# Nanobody variants against an SCP2 domain-containing protein

Our target was an SCP2 domain-containing protein from Actinomycetota.

Target sequence: MATVDECRVALRKLGEQFDEVDQASRSKHVVERSISCHIRDLGVTFYGRIHHGGLGPFDDSPPAGGGPAEVKLTIGSDDLVSLVNGELDMGRAVFSGRVKIDASFGDLLRLRKLL

Starting nanobody, numbered sequentially along the chain: ELQLVESGGGLVQAGGSLTVSCAASGRPLSGYSAGWSRQAPGKERELVAGIKTQGRTNYADSVKGRFTISRDNAKNTLYLQMNSLKPEDTAMYYCAAIGQTKDPRVPNGWAEYWGQGTQVTVSG

Every structure and binding effect you will meet here was a computed prediction, plausible perhaps, but never measured.

## 1. Gly109 to Asp

Replacing the binder's Gly109 with Asp led to roughly unchanged predicted affinity. This CDR3 position went from grazing target Phe95 to resting against it, and binder Trp110 gained a backbone hydrogen bond to target Arg112. Neither brought a clear benefit, so the start remained our incumbent.

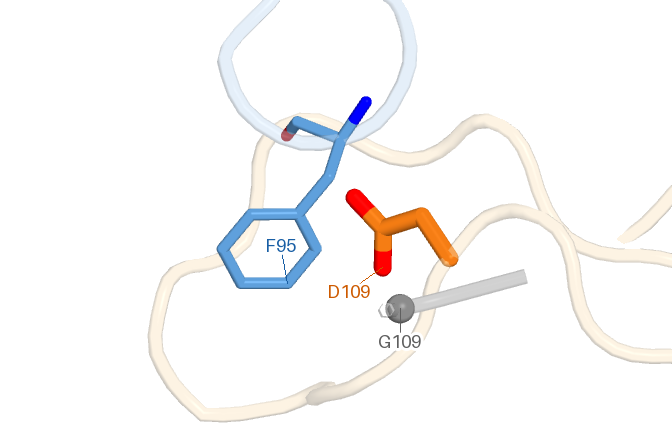
Gly109 to Asp beside target Phe95, with the old side chain gray, the new one orange and the target's residues blue. Throughout, dashed lines are the polar contacts of just the one model drawn; the discussion ignores those that don't recur across predictions.

## 2. Ser33 to Phe, Lys52 to Tyr

Ser33 to Phe with Lys52 to Tyr yielded a far looser predicted binder. In the incumbent, Ser33 of CDR1 brushed target Phe105 and Leu108, while Lys52 of CDR2 formed a salt bridge with target Asp102. The variant could not be placed reliably, so crowding and a lost charge pair were only possible explanations.

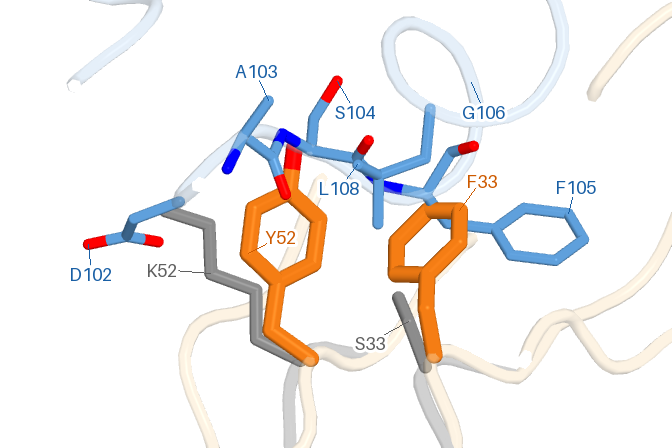
Ser33 to Phe and Lys52 to Tyr, overlaid on the incumbent's pose near target Asp102 and Phe105.

## 3. Ala96 to Trp

Ala96 to Trp was a probable impairment, and a large one. The alanine, at the base of CDR3, touched target Phe105. No dependable pose emerged, but you can imagine an indole struggling to fit where a methyl had been.

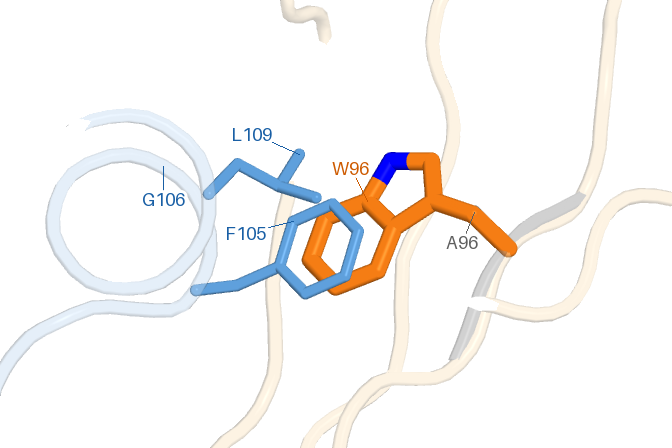
Ala96 to Trp, overlaid on the incumbent's pose near target Phe105 and Leu109.

## 4. Ser33 to Arg, Asn58 to Gln

With Ser33 to Arg and Asn58 to Gln installed, the binder was predicted to be far inferior. Asn58, in CDR2, had only skimmed target Ser104. A long, charged arginine may have suited target Phe105 poorly, but the pose was uncertain and the effects inseparable.

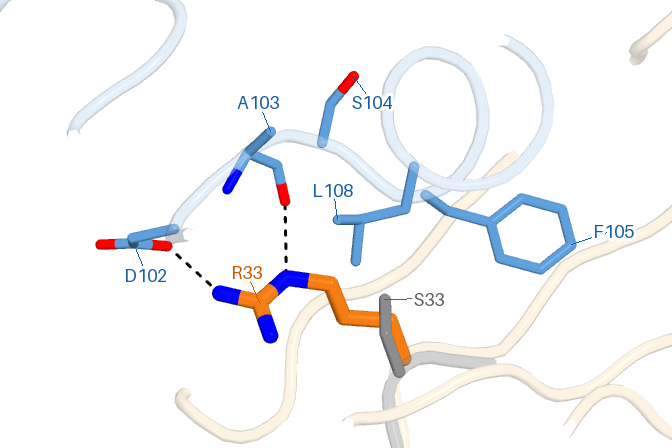
Ser33 to Arg near target Asp102, Phe105 and Leu108.

## 5. Ala96 to Tyr

Relative to the incumbent, Ala96 to Tyr made the modelled interaction much weaker. Again there was no trustworthy pose, and again I would suspect too little room beside target Phe105.

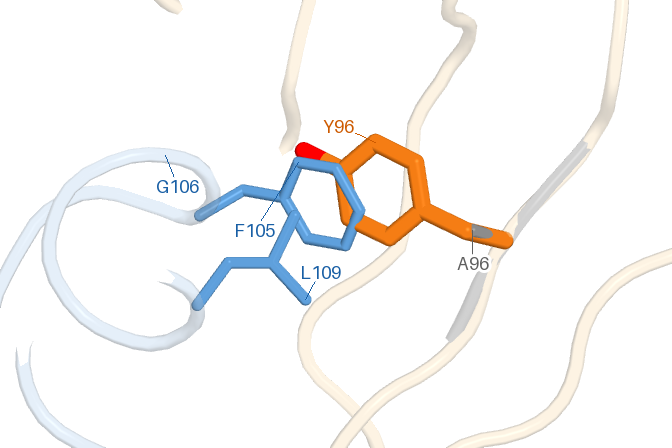
Ala96 to Tyr, overlaid on the incumbent's pose near target Phe105 and Leu109.

## 6. Ala96 to Phe, Gly109 to Leu

Next came Ala96 to Phe with Gly109 to Leu, and the prediction was sharply reduced binding. The original residues faced target Phe105 and Phe95, respectively, and the new contacts were unresolved. Our earlier rings at 96 cast suspicion on the phenylalanine without clearing the leucine.

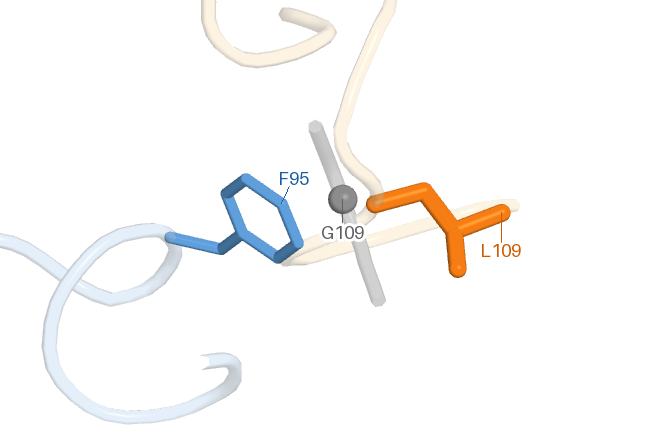
Gly109 to Leu, overlaid on the incumbent's pose near target Phe95.

## 7. Ser33 to Pro, Asn58 to Lys

Ser33 to Pro with Asn58 to Lys brought a loss of predicted affinity. Both positions had lightly touched the target, around Ser104 and Phe105. Proline might have strained the binder's backbone, but without a settled pose, contacts could not tell us.

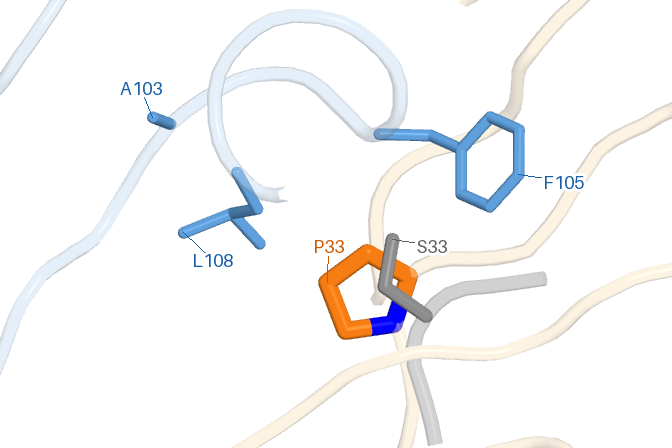
Ser33 to Pro near target Ala103, Phe105 and Leu108.

## 8. Ser33 to Ile, Ala34 to Val

Applied together, Ser33 to Ile and Ala34 to Val gave a much looser computed interaction. Both small CDR1 residues had lain just within reach of target Phe105. Branched side chains may have crowded it, although their placement was unclear.

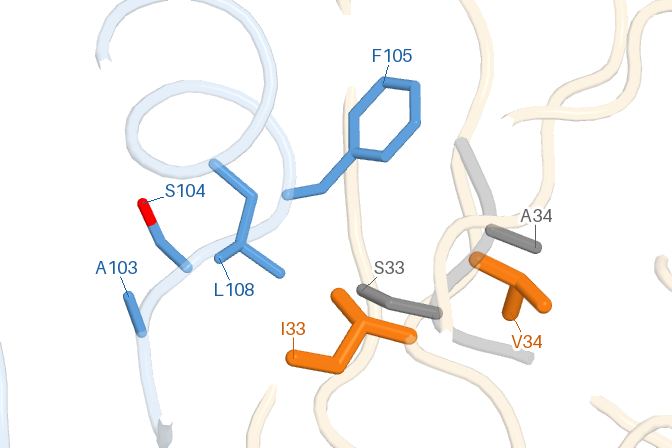
Ser33 to Ile and Ala34 to Val near target Phe105 and Leu108.

## 9. Ser33 to Ile, Gln100 to Arg

Ser33 to Ile with Gln100 to Arg was expected to impair binding severely. Gln100, in CDR3, had leaned on target Val94 and hydrogen-bonded to its backbone. With no credible new pose, neither replacement could be singled out.

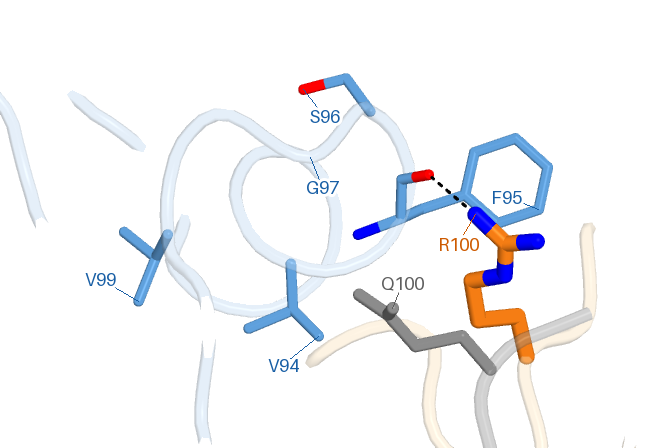
Gln100 to Arg near target Val94 and Phe95.

## 10. Gln100 to Trp

With Gln100 to Trp in place, the binder was predicted to be far superior, and it became the incumbent. The hydrogen bond disappeared, but the indole spread across target Gly91, Val94, Phe95, Ile101 and Leu108. Burying that nonpolar patch probably more than repaid the loss.

Nearby, binder Lys102 met target Phe95, and binder Asp103 and Val106 gained backbone hydrogen bonds to target Arg92. Binder Trp110 let go of target Val94.

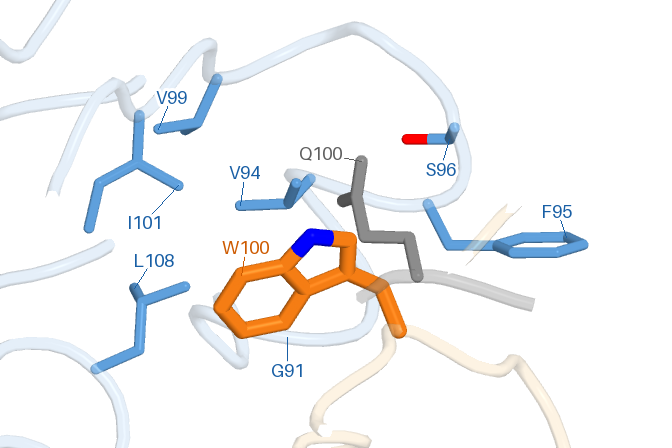
Gln100 to Trp among target Gly91, Val94, Phe95, Ile101 and Leu108.

## 11. Trp100 to Phe

Against this new incumbent, Trp100 to Phe left the modelled interaction about as strong. The smaller ring kept the same target partners except Leu108, and binder Ile98 reached target Arg112. A phenyl ring apparently sufficed, though tryptophan was carried forward.

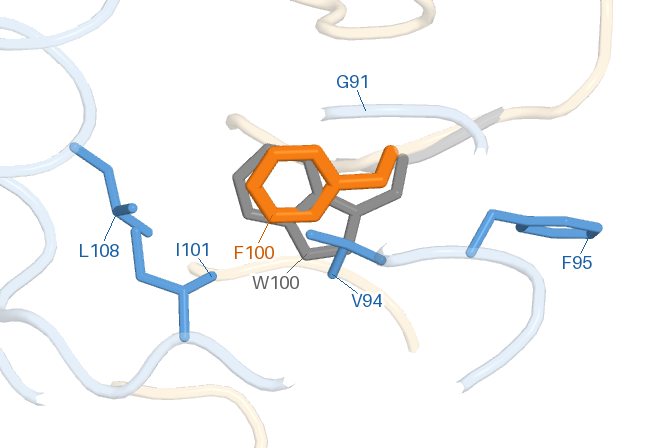
Trp100 to Phe near target Val94, Phe95, Ile101 and Leu108.

## 12. Ala96 to Met

For Ala96 to Met, the predicted verdict was greatly reduced binding. Methionine kept target Phe105 and added Leu109, but binder Trp114 lost its own contact with that leucine. Even a flexible side chain seemed too large here.

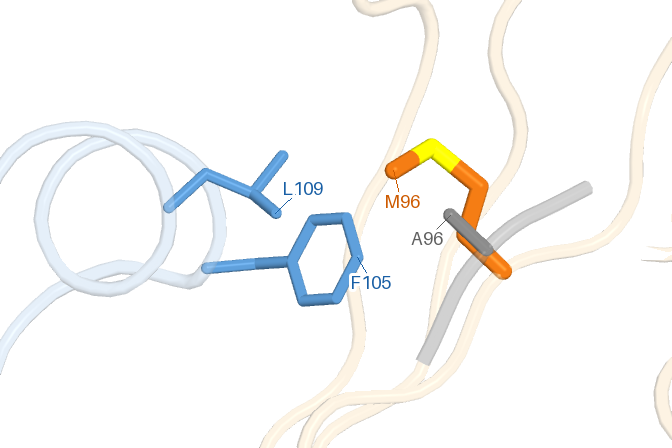
Ala96 to Met beside target Phe105 and Leu109.

## 13. Trp110 to Leu

Trp110 to Leu produced a gain in predicted affinity and was kept. This CDR3 position gave up target Met90, Leu108 and Leu115, while retaining Leu111, Arg112 and the backbone hydrogen bond to Arg112.

Why might less contact have helped? Binder Trp100 exchanged target Gly91, Phe95 and Leu108 for Met90 and Leu111, and binder Ser33 settled against target Phe105. Perhaps the smaller leucine let the rest of the interface seat better.

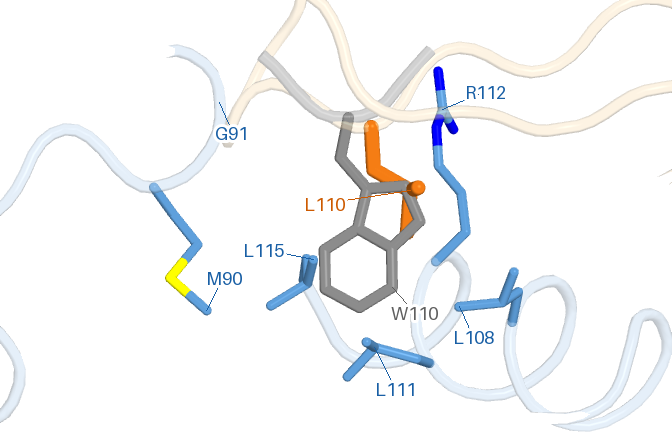
Trp110 to Leu near target Met90, Leu111, Arg112 and Leu115.

## 14. Lys52 to Leu

Lys52 to Leu made for a far looser binder in the prediction. Leucine still touched target Ala103 and Ser104 but could not pair with Asp102, which suggested that the charge mattered. Binder Ser33 also slipped off target Phe105, while binder Leu110 picked up target Leu115.

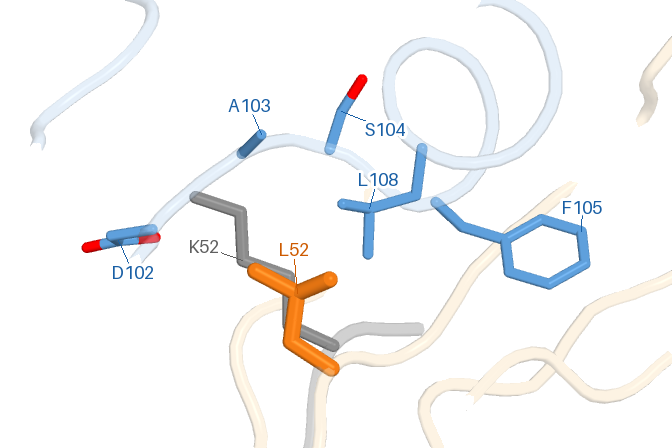
Lys52 to Leu beside target Asp102, Ala103 and Ser104.

## 15. Ala34 to Tyr, Ile98 to Leu

Ala34 to Tyr with Ile98 to Leu was a probable setback. Tyrosine still only grazed target Phe105, and leucine, in CDR3, kept target Phe105, Leu108 and Leu109. However, binder Ser33, Leu47 and Trp100 lost target Phe105, Gly106 and Leu111, respectively, hinting at a wider disturbance of the fit.

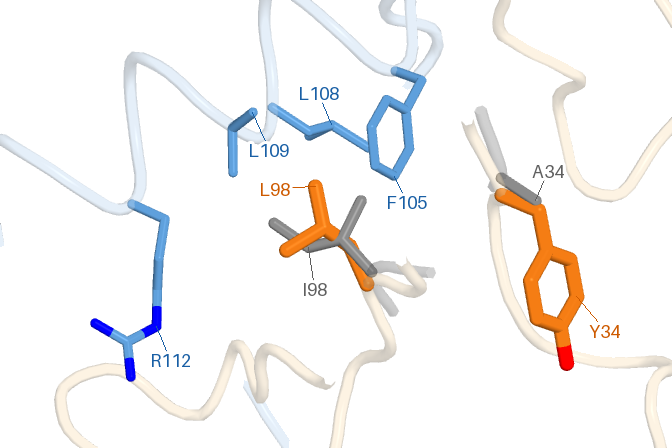
Ala34 to Tyr and Ile98 to Leu near target Phe105, Leu108 and Leu109.

## 16. Gly35 to Phe, Trp100 to Leu

Carrying Gly35 to Phe and Trp100 to Leu, this design was predicted to bind far worse. Gly35, in CDR1, had bordered target Phe105, and Trp100 had covered the target's Val94 patch. Crowding at one or lost coverage at the other could have been responsible, but no reliable pose emerged.

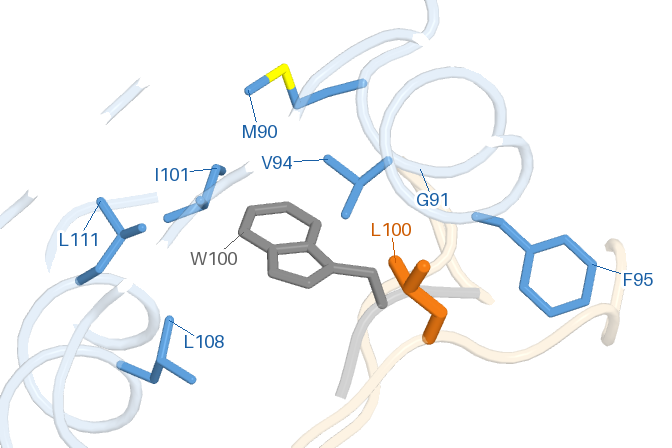
Trp100 to Leu, overlaid on the incumbent's pose near target Met90, Val94, Ile101 and Leu111.

## 17. Asn108 to Gly

Compared with the incumbent, Asn108 to Gly made computed binding neither clearly stronger nor weaker, and it was not kept. This CDR3 position largely released target Leu115, while binder Leu110 took it up, possibly compensating.

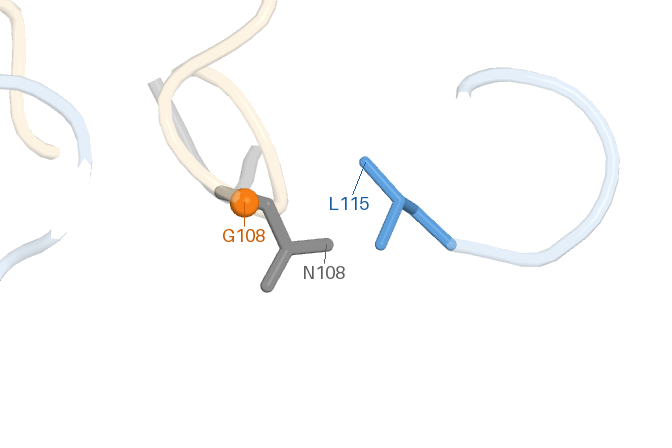
Asn108 to Gly beside target Leu115.

## 18. Gln54 to Asp, Lys102 to Pro

For Gln54 to Asp with Lys102 to Pro, the prediction was enhanced binding, and both joined the incumbent. In CDR2, position 54 lost its hydrogen bond to target Asp102, but binder Arg56 formed a salt bridge there, despite approaching the target's positive Lys72. In CDR3, proline preserved the contacts with target Arg92 and Phe95. The new charge pair, a stiffer loop, or both may have helped.

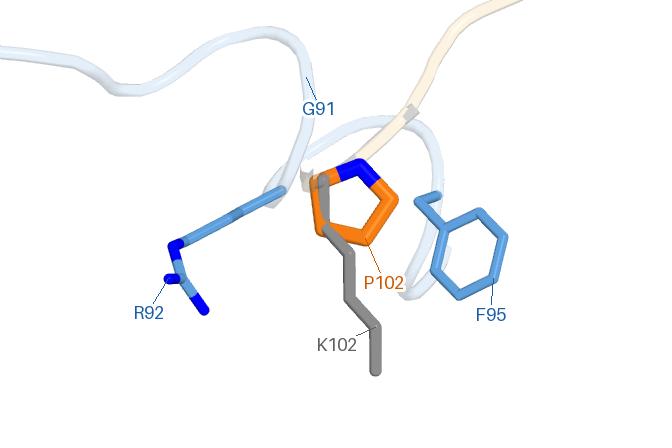
Lys102 to Pro near target Arg92 and Phe95.

## 19. Lys52 to Tyr

Lys52 to Tyr, this time alone, led to a large loss of predicted affinity. Tyrosine lay against target Asp102, Ala103 and Ser104 and hydrogen-bonded to the backbone of target Glu70. Yet the salt bridges from binder positions 52 and 56 to Asp102 vanished, and new contacts from binder Arg27, Ser33 and Thr53 apparently could not compensate.

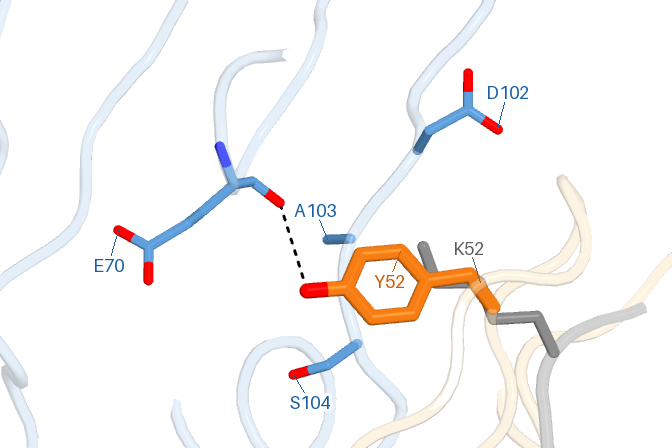
Lys52 to Tyr near target Glu70, Asp102, Ala103 and Ser104.

## What the predictions favored

Design 18 was the best overall, predicted to bind far better than the start. It carried Gln54 to Asp, Gln100 to Trp, Lys102 to Pro and Trp110 to Leu.

Final sequence: ELQLVESGGGLVQAGGSLTVSCAASGRPLSGYSAGWSRQAPGKERELVAGIKTDGRTNYADSVKGRFTISRDNAKNTLYLQMNSLKPEDTAMYYCAAIGWTPDPRVPNGLAEYWGQGTQVTVSG

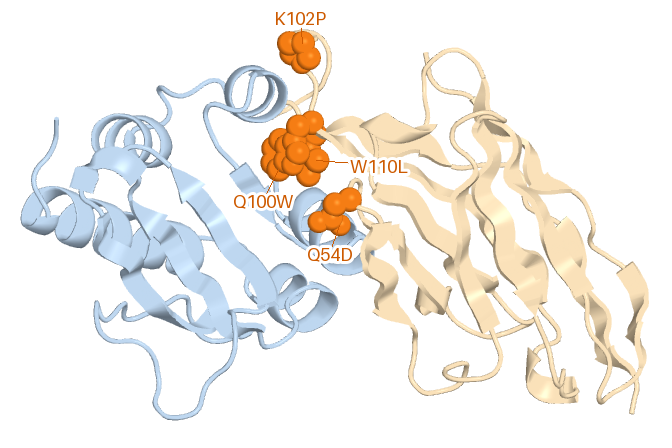
The whole final complex, with the target pale blue, the binder pale orange and side chains differing from the start as orange spheres.

So what should you take away? The predictions favored an aromatic residue, Trp or Phe, at binder position 100, over target Val94 and Ile101. Alongside Trp100, they preferred Leu to Trp at 110. They also favored positive charge facing target Asp102, from Lys52 and, once Asp54 and Pro102 arrived together, from Arg56.

Around target Phe105, they favored a close fit from binder Ser33, Leu47, Ala96 and Ile98. Binder Glu112 and Trp114 covered target Leu109, with the glutamate also pairing with target Lys113.

The things to avoid were removing the charge at binder position 52 and enlarging Ala96. Bulk at 33 to 35 also looked unfavorable, although it was only tried alongside other replacements.